A histidine on a helix of the target, the microtubule-associated proteins 1A/1B light chain 3C-like protein of rays (Batoidea), lies amid the site addressed here by a 113-residue nanobody. All structures and changes in binding described below are computed predictions, not experimental observations.

Target sequence: MAVVHRGQAQRFKHRKPFAARKGESTLIRSKYPQKVPVIVERYPGEVYLSSLERTKYLVPQDVIMGHFNAIIRSRLALTSSQTIYLVVKNRSLTNMSVTIGEVDQEFKDSDGFLYISYASQEMFGAS

Starting nanobody: EVQLVESGGGVVQPGGSLRLSCVASRITSSLKVVAWYRQTPGNQRDWLATIDTGGSTMYADSVKGRFTVSRDNAKNTVYLQMNSLRPEDTALYYCRDFEYDYWGQGTLVTVSS

Predicted complex (target, then binder):
């Protein structure tokens, strides 16, 4: 059965109701307590970077955001000259030395997933 | 499943240099985002340097300017060039590939006169 999208992949929160997302994240966190279930999606309005083939990632807590940036760049097949910015709760992360576990503690969604977007420009690091 | 193997460790005098190598044991697997760590007895592993598939690098402040991470994709190998070595660089050195979150067994570097 084919799923039809209107020019962009449907976002995780729109594809699944809250109860299903919360149930899934609870099971994942119970089974993998040393990892963080992360949803990685293109920032709304991003037009230059492609969508990732997979949006759901299980990331070890000790991975720093600089490493996570490199992982996403690898999955997007970007060259060394291309830069991406990671965005959490509409704010760009500027400290690349914080761990995914620290970001999760501060920014985990109510459904139990951590949501991170990627963008080609750092125009959303506003205060 | 990818297994990692570090090599190139040894004994060197202060001020000396060593080059470590990290390879994947399976010929069908390529190294992706690779980081180097080191560990002294009784301590956690410290991150040192990372190289992504496109060749972009990152370094911990403690080794910036002295250590260089590089890769040779034809050989499926990642290197850590360590220059200006100090006694406090004595440690067991590991590589880690984030695609599989797997570690090697490490290679020992000893810096002493």
């Amino acid at each position: 059965m084919a799923v039809v999208h209107r020019g962009q992949a449907q976002r995780f929160k729109h594809r699944k109701p809250f109860a299903a997302r919360k149930g899934e994240s609870t099971l994942i966190r119970s089974k993998y307590p040393q990892k963080v279930p992360v949803i990685v999606e293109r920032y709304p309005g991003e037009v230059y970077l492609s969508s990732l083939e997979r949006t759901k990632y299980l990331v070890p807590q000790d991975v720093i955001m600089g490493h996570f940036n490199a992982i996403i760049r690898s999955r997007l097949a970007l060259t060394s000259s291309q830069t991406i910015y990671l965005v959490v709760k509409n704010r760009s992360l500027t400290n690349m030395s914080v761990t995914i576990g620290e970001v999760d503690q501060e920014f985990k969604d109510s459904d139990g997933f951590l949501y991170i977007s990627y963008a080609s420009q750092e125009m959303f690091g506003a205060s | 499943e990818v297994q990692l193997v570090e090599s190139g460790g040894g004994v060197v005098q202060p001020g000396g240099s060593l080059r470590l190598s990290c390879v994947a044991s399976r010929i069908t697997s390529s190294l992706k985002v690779v980081a180097w760590y080191r560990q002294t007895p009784g301590n956690q592993r410290d991150w040192l340097a990372t190289i992504d598939t496109g060749g972009s690098t990152m370094y911990a402040d403690s080794v910036k300017g002295r250590f260089t991470v590089s890769r040779d994709n034809a050989k499926n190998t990642v290197y850590l060039q360590m220059n200006s070595l100090r006694p406090e660089d004595t440690a067991l050195y590991y590589c880690r590939d984030f695609e599989y979150d797997y570690w090697g067994q490490g290679t020992l570097v000893t810096v002493s006169s």

Numbering is sequential along each chain and follows no antibody scheme. The histidine, His67, initially hydrogen-bonds to the binder's framework Trp47 and CDR2 Thr50. Around it, the target presents nonpolar Pro60, Val63, Ile64, Ala70 and Ile71, and charged Asp62, Arg73 and Arg75. Each trial modifies the working design, the best sequence up to that point.

## Trial 1: positions 33 and 56

Valine 33 in CDR1, which rests against target Ala70, is mutated to tyrosine, and serine 56 in CDR2, which grazes target Arg73 and Ser80, to asparagine. By the model's reckoning, the variant is a weaker binder than the starting design, and it is discarded. No reliable pose emerges, so crowding by the larger tyrosine is only a conjecture.

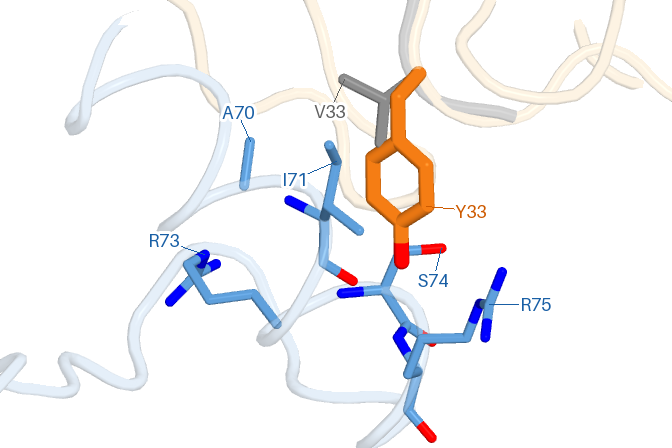
Valine 33 to tyrosine, overlaid on the earlier pose, with the old side chain gray, the new one orange and target residues, including Ala70 and Ser74, blue. Each close-up shows one of several predicted models, with close polar atoms joined by dashes; only those that persist from model to model count as bonds in the text.

## Trial 2: positions 96 and 98

CDR3 receives arginine 96 to glutamate and phenylalanine 98 to tyrosine. The arginine forms a salt bridge with target Asp62, and the phenylalanine lies against target Val63, His67 and Ile71. With these mutations, predicted binding appears diminished, and neither is kept. The pose is uncertain, but repulsion from Asp62 or burial of a hydroxyl could be responsible.

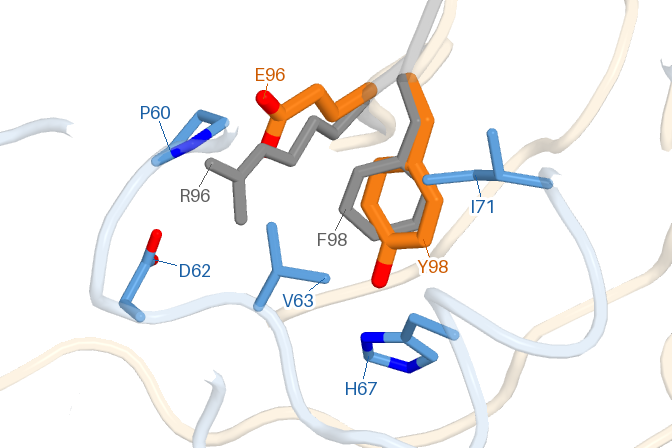
Arginine 96 to glutamate and phenylalanine 98 to tyrosine, overlaid on the earlier pose beside target Asp62, Val63 and His67.

## Trial 3: positions 54 and 58

In CDR2, glycine 54, just within reach of target Ser80, becomes tyrosine, and methionine 58, which covers target Gly66, becomes tryptophan. The pair seems to hurt modelled binding and is set aside. Two bulky rings may be hard to accommodate, though there is no dependable structure to show it.

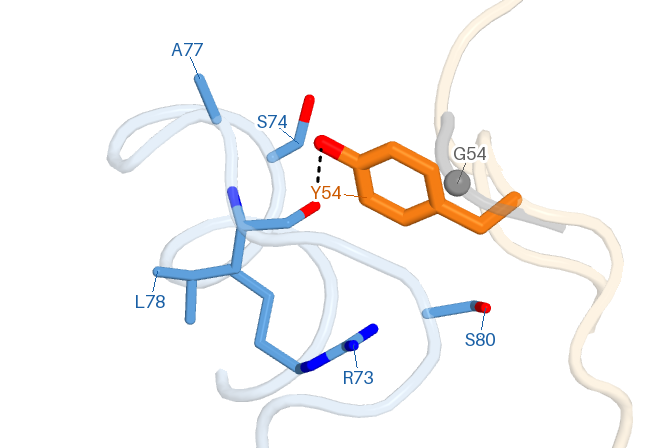
Glycine 54 to tyrosine, near target Arg73, Leu78 and Ser80.

## Trial 4: positions 56 and 101

Serine 56, at the fringe of target Arg73 and Ser80, changes to tryptophan, and CDR3 aspartate 101, against target Pro60, to phenylalanine. The predicted outcome is an improvement, and both enter the working design.

Trp56 spreads over target Ala70, Arg73 and Ser80, while Phe101 reaches target Val63 and Ile71 as well as Pro60. The binder's Ala35 and Tyr37 also meet target His67, the tyrosine with a hydrogen bond. A ring plausibly suits the nonpolar patch better than a carboxylate does, but this trial cannot apportion the credit.

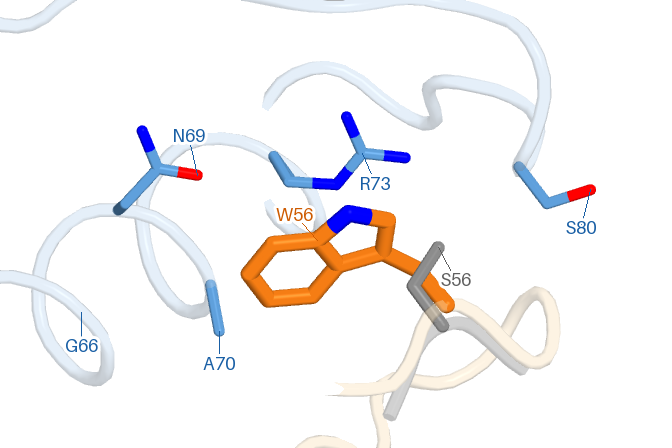
Serine 56 to tryptophan, with target Ala70, Arg73 and Ser80.

## Trial 5: position 54

Glycine 54, which only brushes target Ser80, is mutated to serine. The computed consequence is strengthened binding, and the serine is retained. It contacts target Thr79 and hydrogen-bonds to the backbone of Ser80, suggesting that a small polar residue can fasten CDR2 to this target loop.

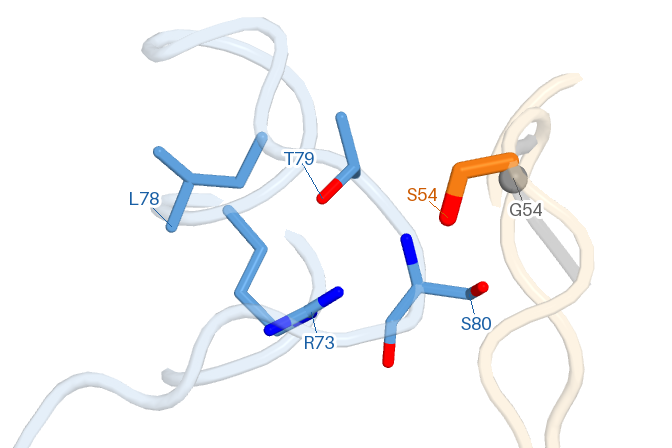
Glycine 54 to serine, beside target Thr79 and Ser80.

## Trial 6: position 98

Phenylalanine 98 to leucine replaces the ring that spans target Val63, His67 and Ile71. The mutation is a predicted loss for binding, so phenylalanine stays. Leucine keeps His67 and Ile71 but misses Val63, probably for lack of reach, and a new contact between binder Met58 and target Met96 evidently does not compensate.

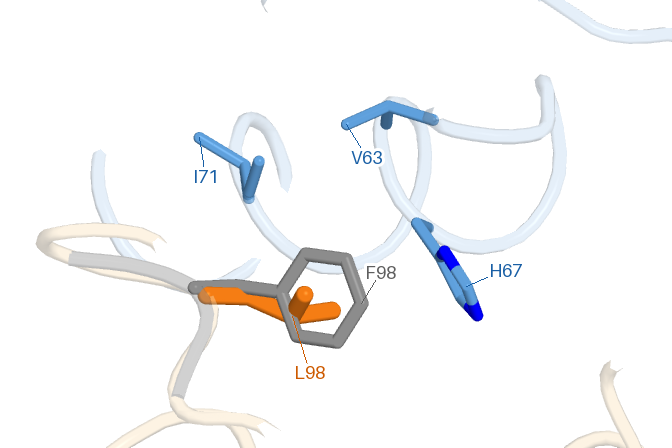
Phenylalanine 98 to leucine, with target Val63, His67 and Ile71.

## Trial 7: position 56

Tryptophan 56, lying across target Ala70, Arg73 and Ser80, reverts to serine. By the model's reckoning, the variant binds about as well as the working design, which keeps its tryptophan. The serine merely skims Ser80, and binder Ser54 loses its contact with target Thr79. These contacts seem dispensable here, which points to Phe101 as the likelier source of the gain in trial 4.

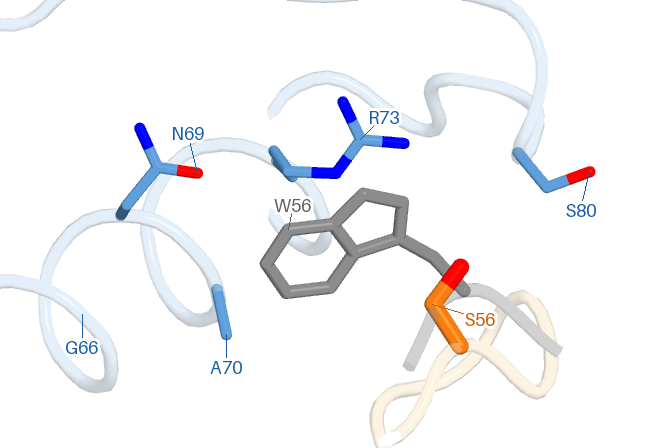
Tryptophan 56 to serine, near target Ala70, Arg73 and Ser80.

## Trial 8: positions 58 and 99

Methionine 58, over target Gly66, becomes threonine, and CDR3 glutamate 99, salt-bridged to target Arg75, becomes glutamine. In their presence, predicted binding appears greatly diminished, and both are dropped.

Thr58 scarcely reaches the glycine, Gln99 finds no lasting partner, and binder Trp47 loses its hydrogen bond to target His67. Binder Trp47 and Asp52 do gain contacts with target Ser97 and Ala70, respectively, but the lost packing and polar interactions presumably outweigh them.

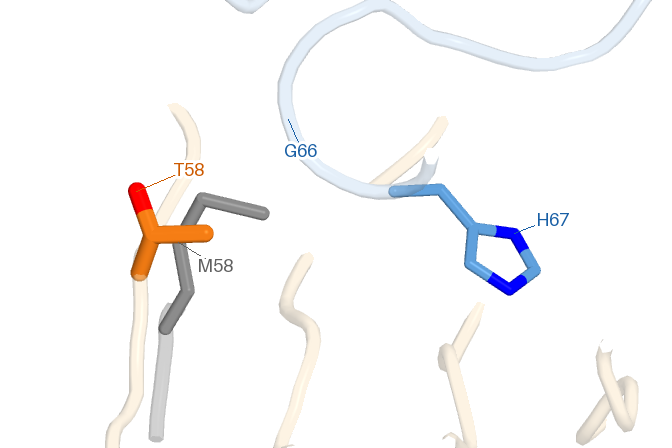
Methionine 58 to threonine, beside target Gly66 and His67.

## Trial 9: positions 52 and 99

Aspartate 52 to isoleucine in CDR2 accompanies glutamate 99 to glutamine, replacing the acids paired with target Arg73 and Arg75, respectively. The combination seems to hurt computed binding and is not adopted. Ile52 leans on target Ser74, Gln99 holds no stable contact, and binder Ser54 parts from target Thr79. Losing both salt bridges is the likely cost, though their shares are unknown.

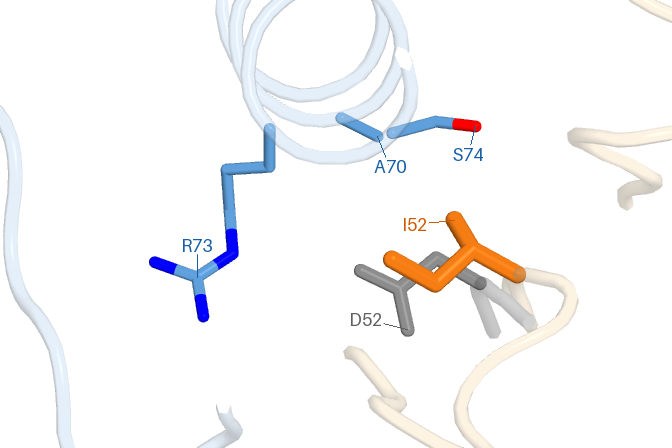
Aspartate 52 to isoleucine, with target Ala70, Arg73 and Ser74.

## Trial 10: positions 53 and 96

CDR2 threonine 53, in marginal contact with target Ser74, changes to aspartate, and arginine 96, the partner of target Asp62, to glycine. The predicted outcome is a steep decline, and the working design stands. The variant cannot be placed with confidence. Glycine cannot form the salt bridge and may loosen CDR3, but the added aspartate could also contribute.

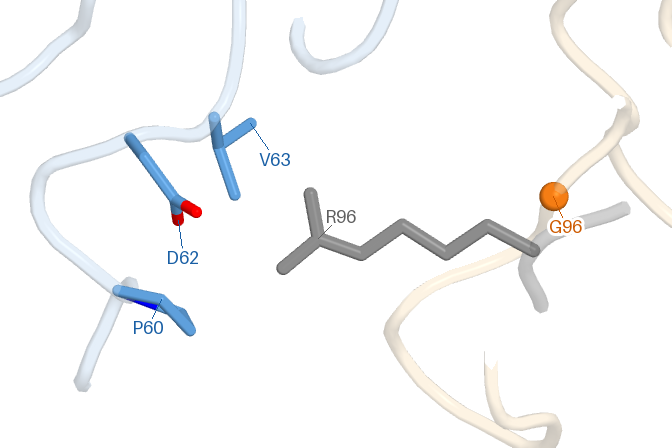
Arginine 96 to glycine, near target Pro60, Asp62 and Val63.

## Trial 11: positions 52 and 101

Aspartate 52, paired with target Arg73, and phenylalanine 101, seated on target Pro60, Val63 and Ile71, both become leucine. The modelled consequence is severely weakened binding, and the variant is rejected. Without a trustworthy pose, one can only infer that a lost charge and a smaller nonpolar surface may each play a part.

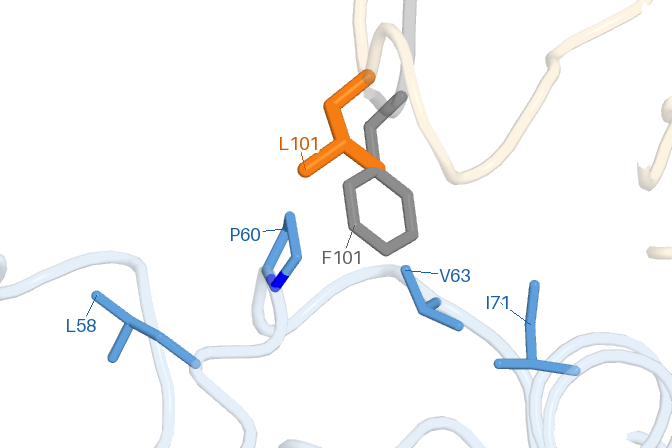
Phenylalanine 101 to leucine, with target Pro60, Val63 and Ile71.

## Trial 12: positions 52 and 96

Aspartate 52 to glutamine and arginine 96 to isoleucine replace the binder's partners for target Arg73 and Asp62. Together they are a large predicted loss for binding and are not carried forward. The geometry is again unresolved, although the result is consistent with a need for one or both salt bridges.

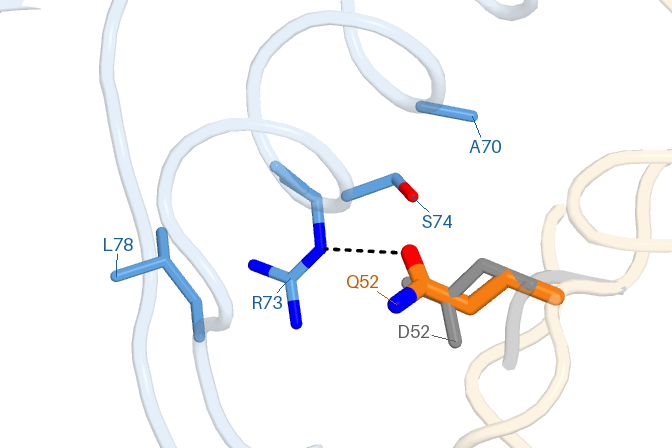
Aspartate 52 to glutamine, beside target Ala70, Arg73 and Ser74.

## Trial 13: position 50

Threonine 50, which touches and hydrogen-bonds to target His67, is mutated to valine. By the model's reckoning, the variant is a far stronger binder, and it becomes the working design.

Val50 still sits against the histidine, but the hydrogen bond is gone, as is that from binder Trp47. The contacts alone do not explain the gain. Valine has nearly the shape of threonine, with a methyl in place of the hydroxyl, so perhaps stripping water from that hydroxyl costs more than its hydrogen bond repays.

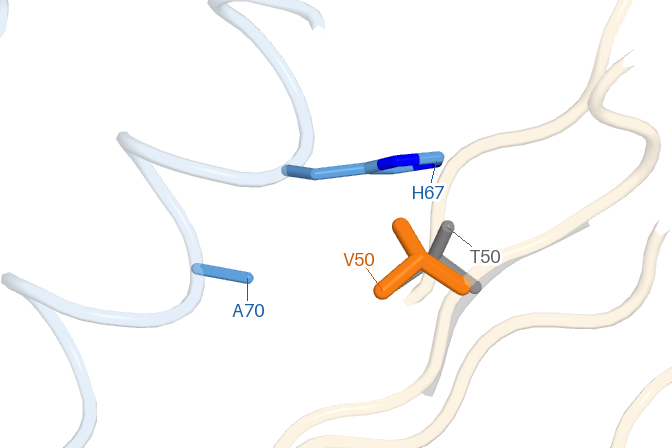
Threonine 50 to valine, with target His67 and Ala70.

## Trial 14: positions 50 and 98

Valine 50, against target His67, and phenylalanine 98, against target Val63, His67 and Ile71, both become isoleucine. With this pair, modelled binding appears sharply diminished, and neither is retained. Ile50 extends to target Gly66, while Ile98 misses Val63. Binder Met58 gains target Met96, and binder Trp56 loses target Ser80. The pattern at position 98 recalls the leucine variant, though crowding at position 50 may also matter.

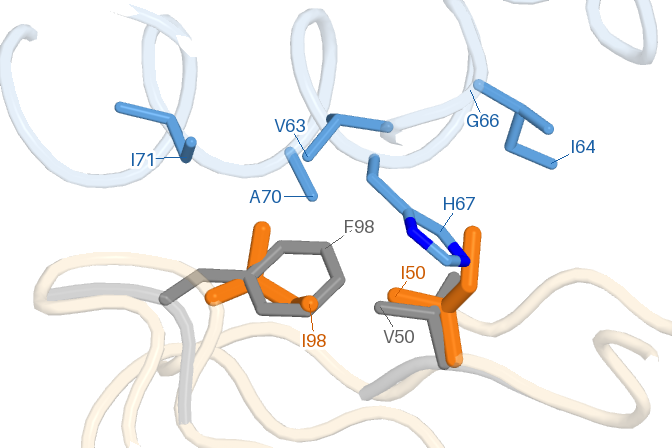
Valine 50 and phenylalanine 98 to isoleucine, among target Val63, Gly66, His67 and Ile71.

## Trial 15: position 56

Tryptophan 56, in contact with target Ala70, Arg73 and Ser80, is mutated to phenylalanine. This seems to hurt predicted binding badly, so tryptophan remains. Phe56 retains only Arg73, and binder Ser54 no longer nestles against target Ser80. Since serine is tolerated in trial 7, reduced size is an insufficient explanation. Phenylalanine may instead disturb the seating of CDR2, or the intervening Val50 may alter what this position needs.

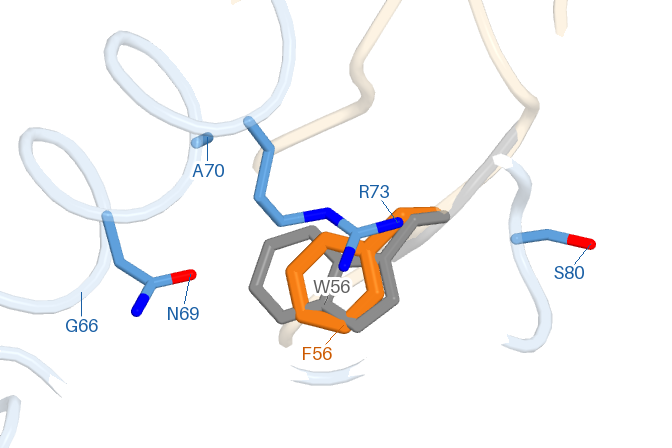
Tryptophan 56 to phenylalanine, near target Ala70, Arg73 and Ser80.

## Trial 16: positions 98 and 99

Phenylalanine 98, on target Val63, His67 and Ile71, changes to methionine, and glutamate 99, paired with target Arg75, to tryptophan. The computed outcome is an improvement, and both are kept.

Met98 preserves the ring's contacts, and Trp99 lies along target Ser74 and Arg75. Binder Thr53 now meets Ser74 with a backbone hydrogen bond, and binder Asp52 touches target Ala70, although binder Trp56 leaves target Ser80. Methionine's reach and tryptophan's broad face may together more than replace the salt bridge, but neither is tested alone.

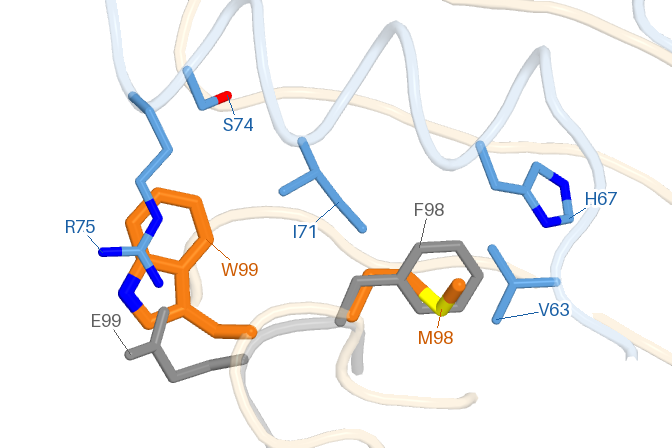
Phenylalanine 98 to methionine and glutamate 99 to tryptophan, with target Val63, His67, Ile71, Ser74 and Arg75.

## The resulting interface

The best design overall is that of trial 16, predicted to bind far better than the start. It carries the new residues Val50, Ser54, Trp56, Met98, Trp99 and Phe101, and its interface is modelled with confidence.

Final nanobody: EVQLVESGGGVVQPGGSLRLSCVASRITSSLKVVAWYRQTPGNQRDWLAVIDTSGWTMYADSVKGRFTVSRDNAKNTVYLQMNSLRPEDTALYYCRDMWYFYWGQGTLVTVSS

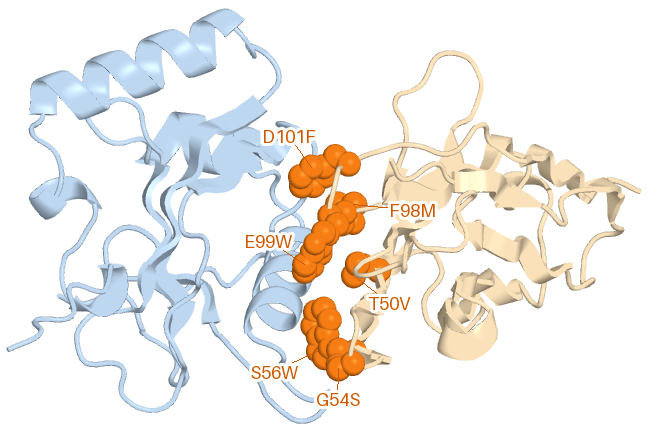
The whole final complex, with the target pale blue, the binder pale orange and side chains that differ from the start as orange spheres.

The predictions favor a largely nonpolar centre. Target His67 is best served by valine at binder position 50, alongside framework Tyr37 and Trp47. Binder position 98 appears to need a hydrophobic side chain long enough to reach target Val63, such as methionine or phenylalanine, while Phe101 covers the adjoining patch around target Pro60.

Around this centre, the predictions favor keeping binder Asp52 and Arg96 opposite target Arg73 and Asp62, and binder Met58 over target Gly66, although that evidence comes entirely from paired mutations. They also favor a small hydrogen-bonding serine at position 54, tryptophan or possibly serine at 56, and tryptophan or glutamate at 99 to engage target Arg75. The clearest choices to avoid are leucine at 98 and phenylalanine at 56, together with combinations that remove the charge at 52 or 96.